# Designing a minibinder against RelE

The target is the addiction module toxin RelE.

Target sequence: MELESTPVFDKDVKRLDRSERKLLQELLEKIQQQPEAGKPMEHHANVFSKRTEHRRVVYQVKQQEGKILLLLYKNRDEAYEELRKMKL

Starting binder sequence: SLREEFRYLLANMEDVVEDAARREGLDPEEVEPALPAWDEVYEGPNPFEEGVRIARTWLRILRRGGARRAARRFRRLFRRARRIARRAQ

Structure prediction before any mutation:
Amino acid sequence: MELESTPVFDKDVKRLDRSERKLLQELLEKIQQQPEAGKPMEHHANVFSKRTEHRRVVYQVKQQEGKILLLLYKNRDEAYEELRKMKL
Amino acid sequence: SLREEFRYLLANMEDVVEDAARREGLDPEEVEPALPAWDEVYEGPNPFEEGVRIARTWLRILRRGGARRAARRFRRLFRRARRIARRAQ
Repeated sequence: MELESTPVFDKDVKRLDRSERKLLQELLEKIQQQPEAGKPMEHHANVFSKRTEHRRVVYQVKQQEGKILLLLYKNRDEAYEELRKMKL
Repeated sequence: SLREEFRYLLANMEDVVEDAARREGLDPEEVEPALPAWDEVYEGPNPFEEGVRIARTWLRILRRGGARRAARRFRRLFRRARRIARRAQ
């Protein structure tokens, strides 16, 4: 499935150092291989998360479009707060 | 499906543990190792058995930490999860 990002996600990842960017890339590859293997997010159908040591990618699977929409890359508390504000 | 319903119950139970850790001051060194690698649980050979084992560990953490309200909410979810696991076997 094709990865697409939001402006929020793009901002979240803009300043990552090289090592965290590598970890994120490996995580995104796992997401593409098994999109529904992530942790399902309450109140949001087809929204999942996968984490690195410090942050998590929250993403939406758009099955009909063959796309995965990357919503954010934040720590736990920030991710839940930001996701609660989103109208998905 | 029973598998998807079980997975959502596990996610809710994990949220109860993580919220209690933040609010009730649970030991992060106990909590962090108990958090599952979701792809390993979901795609493993027996996700129901593994999920119940993990949830028991989470309940012990809540009880040891004195998180009584969280443990009550957790037990309700856990009962539902165990019923699904029994039906799947």

Every structure and binding effect described here comes from prediction rather than measurement.

## Helices 1 and 2 against Lys39, Arg51 and Arg76

Round 1 changes binder Glu14 to Asp, Arg22 to Glu and Leu35 to Phe. Glu14 forms a salt bridge with target Lys39, Arg22 pairs with target Asp77 near the like-charged Arg76, and Leu35 rests on target Arg51. The binder bearing these mutations is predicted to stick less well than the starting design, which remains the baseline. No reliable bound structure emerges. A ring at position 35 may crowd Arg51, but the effects cannot be separated.

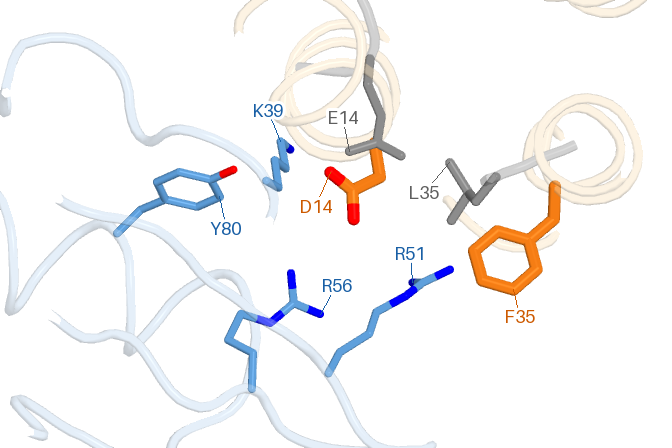
Glu14 to Asp and Leu35 to Phe are overlaid on the earlier pose near target Lys39, Arg51, Arg56 and Tyr80, with old side chains gray, new ones orange and target residues blue. Dashes in these pictures mark polar contacts in a single prediction; the discussion ignores those that don't recur across predictions.

Round 2 changes Glu24 to Ala, Pro36 to Thr and Trp38 to Leu. Of these, only Trp38 steadily touches the target, at Lys39. With these mutations, predicted binding improves, and all three enter the baseline. Thr36 grazes target Arg51, while Ala24 and Leu38 make no steady contact. Elsewhere, binder Tyr42 settles on Lys39, Asp39 switches from target Lys50 to Arg51, and Glu43 takes over Lys50. Removing a proline and a bulky ring may let helix 2 seat differently.

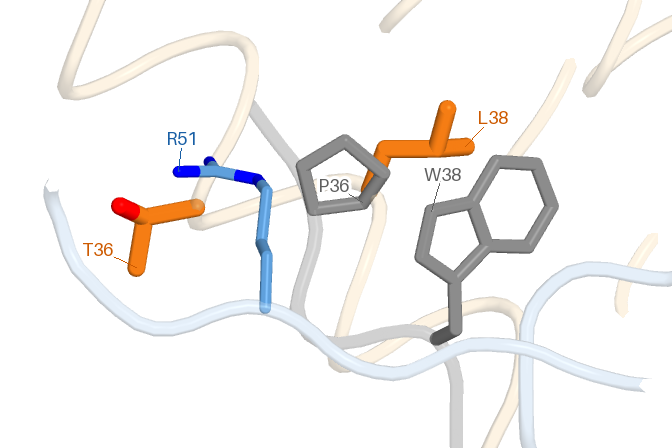
Trp38 to Leu and Pro36 to Thr are shown near target Arg51, with the old binder overlaid on the new pose.

Round 3 changes Arg7 to Trp, Ala11 to Gly and Glu18 to His. Arg7 hydrogen-bonds to the backbone of target Glu36 and Gly38, Ala11 sits on target Lys39 and Pro40, and Glu18 pairs with target Arg56 and Arg76. The modelled binder now binds far less readily, and the baseline stands. No dependable pose is found. Plausibly, glycine loosens the helix and removes a snug methyl group, while histidine cannot supply the negative charge the arginines favor.

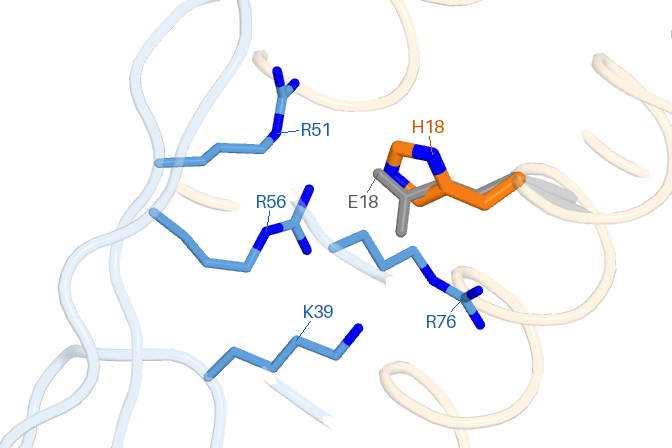
Glu18 to His is overlaid on the earlier pose among target Lys39, Arg51, Arg56 and Arg76.

Round 4 changes Glu14 to Lys, Arg22 to His and Glu32 to Val. Glu14 forms salt bridges with target Lys39 and Arg51, Arg22 with Asp77, and Glu32 with Arg51. Incorporating these mutations is expected to reduce affinity sharply, so they are dropped. The binder's placement is uncertain, but a lysine facing Lys39 and Arg51 probably turns attraction into repulsion.

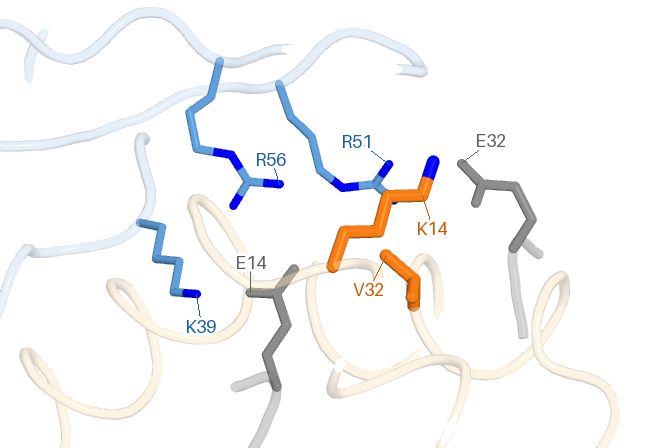
Glu14 to Lys and Glu32 to Val are overlaid on the earlier pose near target Lys39, Arg51 and Arg56.

Round 5 changes only Glu32 to Phe, replacing a partner of target Arg51. The resulting binder is predicted to stick far less well than the baseline and is discarded. Without a trustworthy pose the cause is open, though a large hydrophobic ring may suit this charged patch poorly.

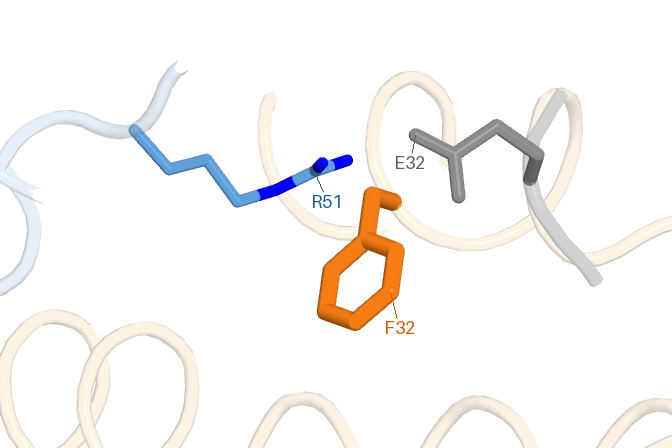
Glu32 to Phe is overlaid on the earlier pose beside target Arg51.

Round 6 changes Tyr8 to Ala, Glu18 to Pro and Asp39 to Asn. Tyr8 lies against target Pro40, Glu18 pairs with Arg56 and Arg76, and Asp39 pairs with Arg51. With these mutations, computed binding weakens greatly, and none is kept. Again no convincing complex forms. Acidic partners for the arginines disappear, and proline, lacking a backbone amide hydrogen, is likely to disrupt helix 1.

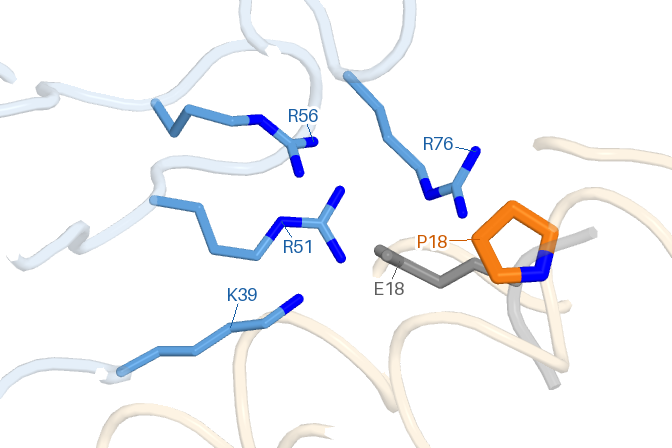
Glu18 to Pro is shown with target Lys39, Arg51, Arg56 and Arg76.

## The Pro40 loop and its surroundings

Round 7 changes Arg7 to Phe, Tyr8 to Val and Asp19 to Tyr. Arg7 hydrogen-bonds to the target backbone at Glu36 and Gly38, Tyr8 touches Pro40, and Asp19 pairs with Arg76. The binder is now predicted to bind about as before, so the baseline is unchanged. Phe7 and Val8 both lean on Pro40, Tyr19 finds no steady partner, and binder Tyr42 reaches target Ala37. Nonpolar packing around the proline ring may offset the lost polar interactions.

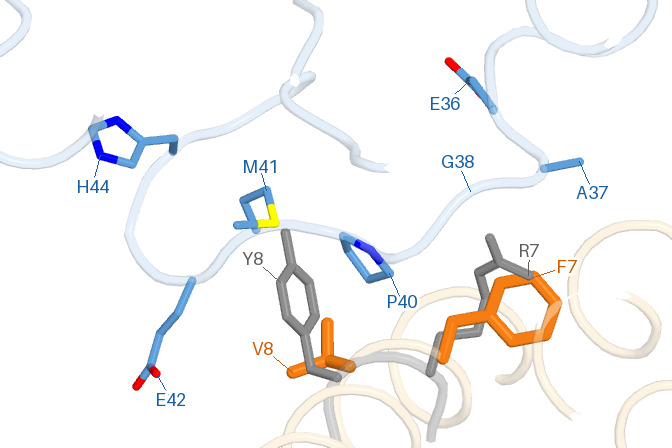
Arg7 to Phe and Tyr8 to Val are shown against target Glu36, Ala37, Gly38 and Pro40.

Round 8 changes Gly44 to Ser, at a binder loop position with no steady target contact. Incorporating this mutation is expected to boost affinity, and it joins the baseline. Ser44 makes no steady contact either, and Arg7 loses its hydrogen bonds to the target backbone, so the contacts do not explain the gain. Serine may restrain the loop following helix 2.

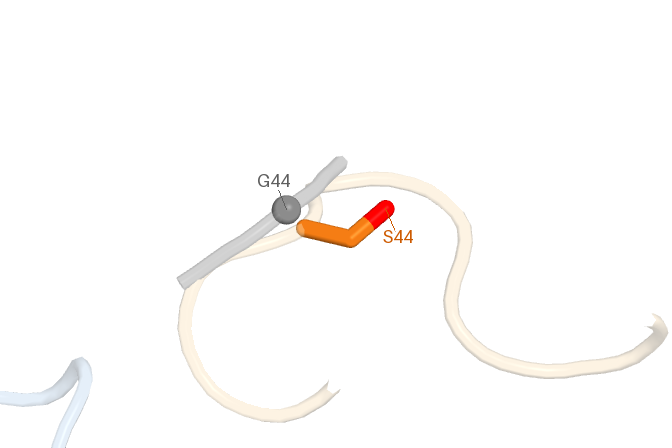
Gly44 to Ser is shown with no target residue close enough to draw.

## The acidic face of helix 1

Round 9 changes Arg7 to Met, Asp15 to Glu and Arg22 to His. Arg7 now only brushes target Pro40, and Arg22 pairs with Asp77. Asp15 forms salt bridges with target Lys39 and Arg76 and hydrogen-bonds to Tyr80. The binder bearing these mutations is predicted to stick less well than the baseline and is set aside. Met7 still brushes Pro40, and His22 has no steady contact. Glu15 keeps the salt bridges and the Tyr80 bond but loses a backbone hydrogen bond with Arg76, while binder Asp39 loses its salt bridge to Arg51. The longer acid may shift the fit, although its effect is not isolated.

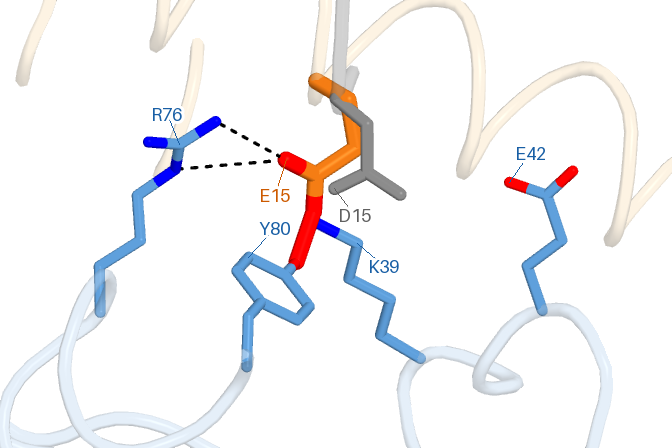
Asp15 to Glu is shown among target Lys39, Glu42, Arg76 and Tyr80.

Round 10 changes Glu14 to Asp and Ala81 to Leu. Glu14 packs and pairs with target Lys39, whereas Ala81, in helix 4, has no steady target contact. With these mutations, modelled binding improves, and both are carried forward. Asp14 preserves the Lys39 interactions, and Leu81 stays off the interface. Binder Arg7 regains its hydrogen bonds, Asp15 no longer lies close to the like-charged target Glu42, and Glu18 releases Lys39. Either mutation could be responsible, but Asp14 alone seems unlikely to explain round 1.

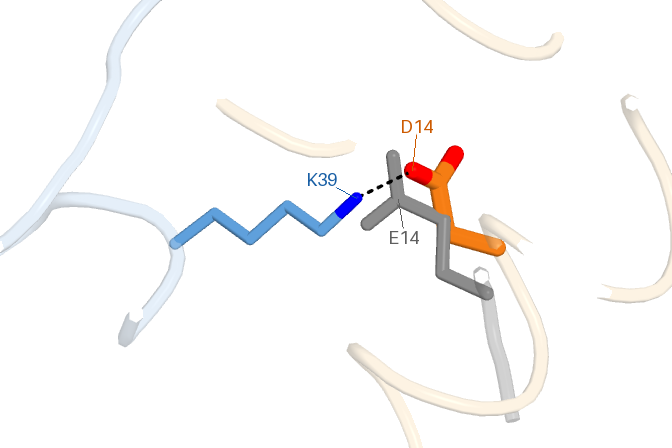
Glu14 to Asp is shown beside target Lys39.

Round 11 changes Asp19 to Trp, replacing a salt-bridge partner of target Arg76. The binder is now predicted to bind far less readily, and Asp19 stays. Trp19 makes no steady contact, so the charge pair is lost with nothing in return. Tyr19 also lost that pair in round 7 with little net effect; its companion mutations may have compensated, or the larger tryptophan may be harder to accommodate.

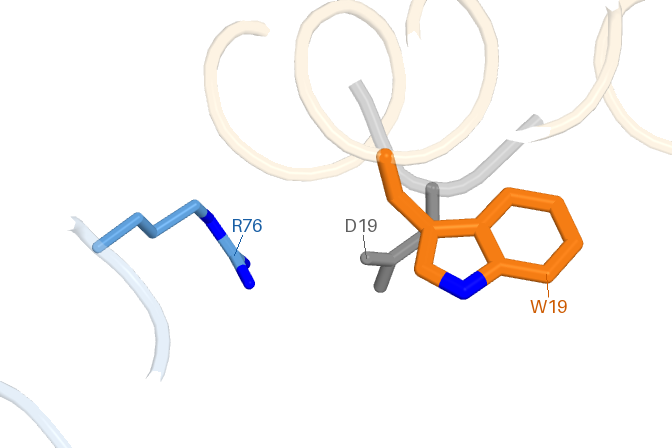
Asp19 to Trp is shown beside target Arg76.

## Around target Arg51

Round 12 changes Leu38 to Trp and Asp39 to Trp. Leu38 has no steady contact, while Asp39 lies against target Arg51. Incorporating the pair is expected to reduce affinity greatly, so the baseline stands. No reliable pose results. The starting design docked with Trp38, which points toward Trp39, or the combined bulk, crowding the target strand.

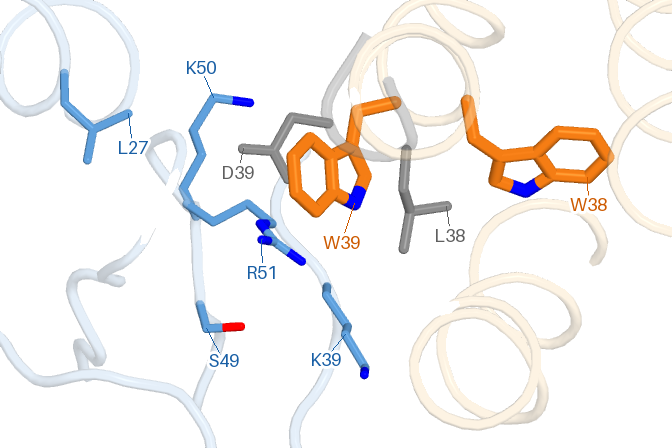
Asp39 to Trp and Leu38 to Trp are shown near target Leu27, Lys39, Lys50 and Arg51.

Round 13 changes Asp15 to Ser, Glu18 to Arg and Glu32 to Asn. Asp15 engages target Lys39, Arg76 and Tyr80, Glu18 pairs with Arg76, and Glu32 just reaches Glu53. The binder bearing these mutations is predicted to stick far less well, and none is retained. Its pose is unresolved. Removing acids and adding an arginine opposite a basic surface probably undermines charge complementarity.

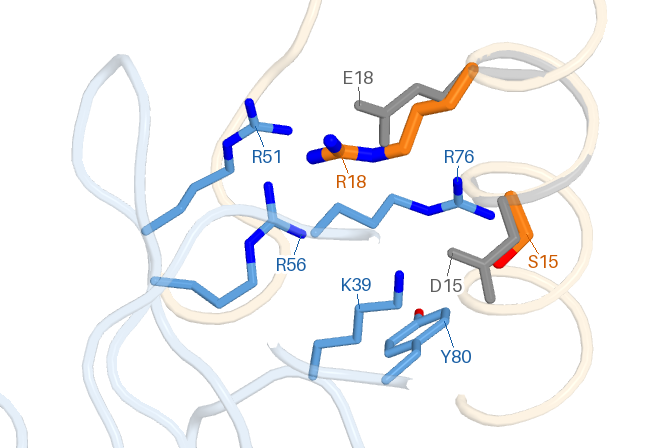
Glu18 to Arg and Asp15 to Ser are overlaid on the earlier pose near target Lys39, Arg51, Arg56, Arg76 and Tyr80.

Round 14 changes Leu35 to Tyr, where the leucine lightly touches target Arg51. With this mutation, predicted binding weakens greatly, and leucine stays. Tyr35 does lie against Arg51, so the contacts alone do not account for the loss. Together with Phe35 in round 1, the result suggests that aromatic rings fit poorly here.

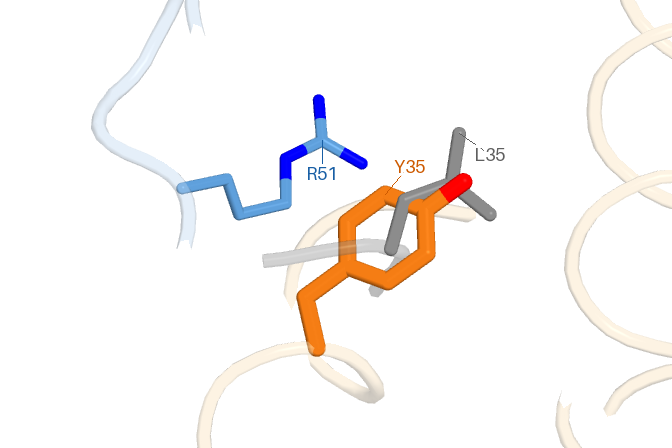
Leu35 to Tyr is shown against target Arg51.

## The edges of the interface

Round 15 changes Arg22 to Glu, Glu50 to Asp and Trp58 to Met. Arg22 pairs with target Asp77 but sits near Arg76; the other residues, in helix 3, make no steady target contact. The modelled binder now binds more readily and becomes the baseline. Asp50 and Met58 remain off the interface, and Glu22 lies near the like-charged Asp77. Binder Leu35 gains packing and a backbone hydrogen bond with Arg51, while Asp15 and Glu18 lose their salt bridges to Arg76. These mixed changes give no clear explanation, though a more negative binder may suit this basic site.

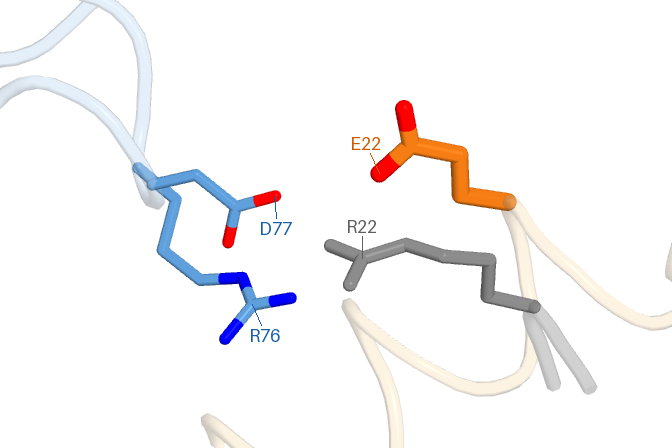
Arg22 to Glu is shown near target Arg76 and Asp77.

Round 16 changes Glu32 to Gln, where the glutamate now sits near the like-charged target Glu53. Incorporating this mutation is not expected to alter affinity appreciably, and Glu32 is kept. Gln32 avoids the repulsion but makes no steady contact. Charge seems dispensable here in this baseline, which hints that size or hydrophobicity counted against Phe32 in round 5.

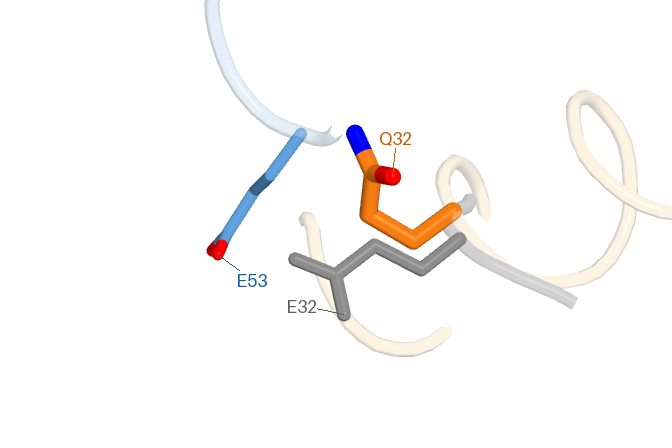
Glu32 to Gln is shown near target Glu53.

Round 17 changes Tyr8 to Arg, Tyr42 to Glu and Gly65 to Ala. Tyr8 touches target Pro40, Tyr42 covers Gly38, Lys39 and Pro40, and Gly65 has no steady contact. The binder bearing these mutations is predicted to stick far less well, leaving the baseline in place. Arg8 and Ala65 have no steady partner, and Glu42 touches only target Ala37. Binder Glu43 loses Ala37 and Lys50, although Glu18 regains Lys39 and Arg76. Stripping the nonpolar cover from Pro40 is the likely cost.

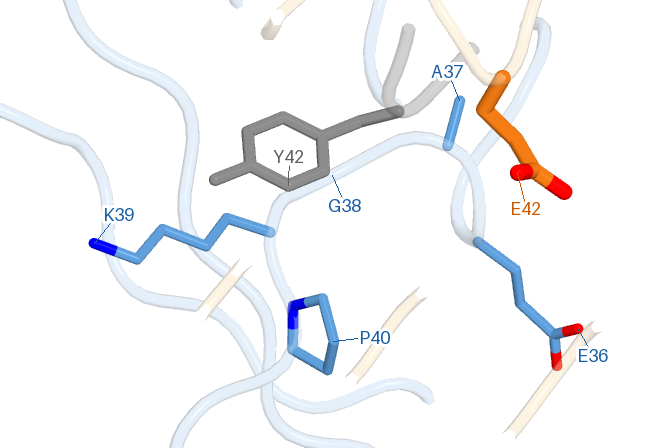
Tyr42 to Glu is shown against target Ala37, Gly38, Lys39 and Pro40.

## What RelE asks of a binder

The best design is that of round 15, which also carries the mutations of rounds 2, 8 and 10. It is predicted to bind far better than the starting design, with a confidently modelled interface.

Final binder sequence: SLREEFRYLLANMDDVVEDAAERAGLDPEEVEPALTALDEVYESPNPFEDGVRIARTMLRILRRGGARRAARRFRRLFRRLRRIARRAQ

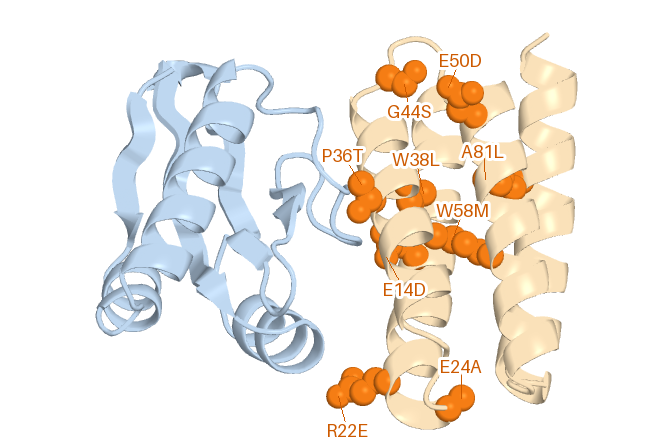
The final complex shows the target in pale blue and the binder in pale orange, with side chains that differ from the start as orange spheres.

The predictions favor an acidic face on helix 1. In the final model, binder Asp14 pairs with target Arg51, Asp15 with Lys39, Glu18 with Arg51 and Arg56, and Asp19 with Arg76; Asp15 also hydrogen-bonds to Tyr80. On helix 2, Asp39 and Glu43 extend this pairing to target Arg51 and Lys50, and the aliphatic Leu35 fits against Arg51.

They also favor nonpolar cover for target Lys39 and Pro40, supplied by binder Tyr8, Ala11 and Tyr42. Arg7 hydrogen-bonds to the nearby target backbone, although a variant with Phe7 and Val8 fares about as well. Position 32 accepts glutamate or glutamine, and position 22 need not pair with target Asp77. Positions off the interface deserve attention too, as Ser44 shows.

The predictions disfavor tryptophan at 19 and aromatic rings at 32 and 35, each tested alone. Combined mutations also argue, less directly, against positive charge at 14 or 18, proline or glycine within helix 1, bulk at 39, and charged replacements for the tyrosines covering Pro40.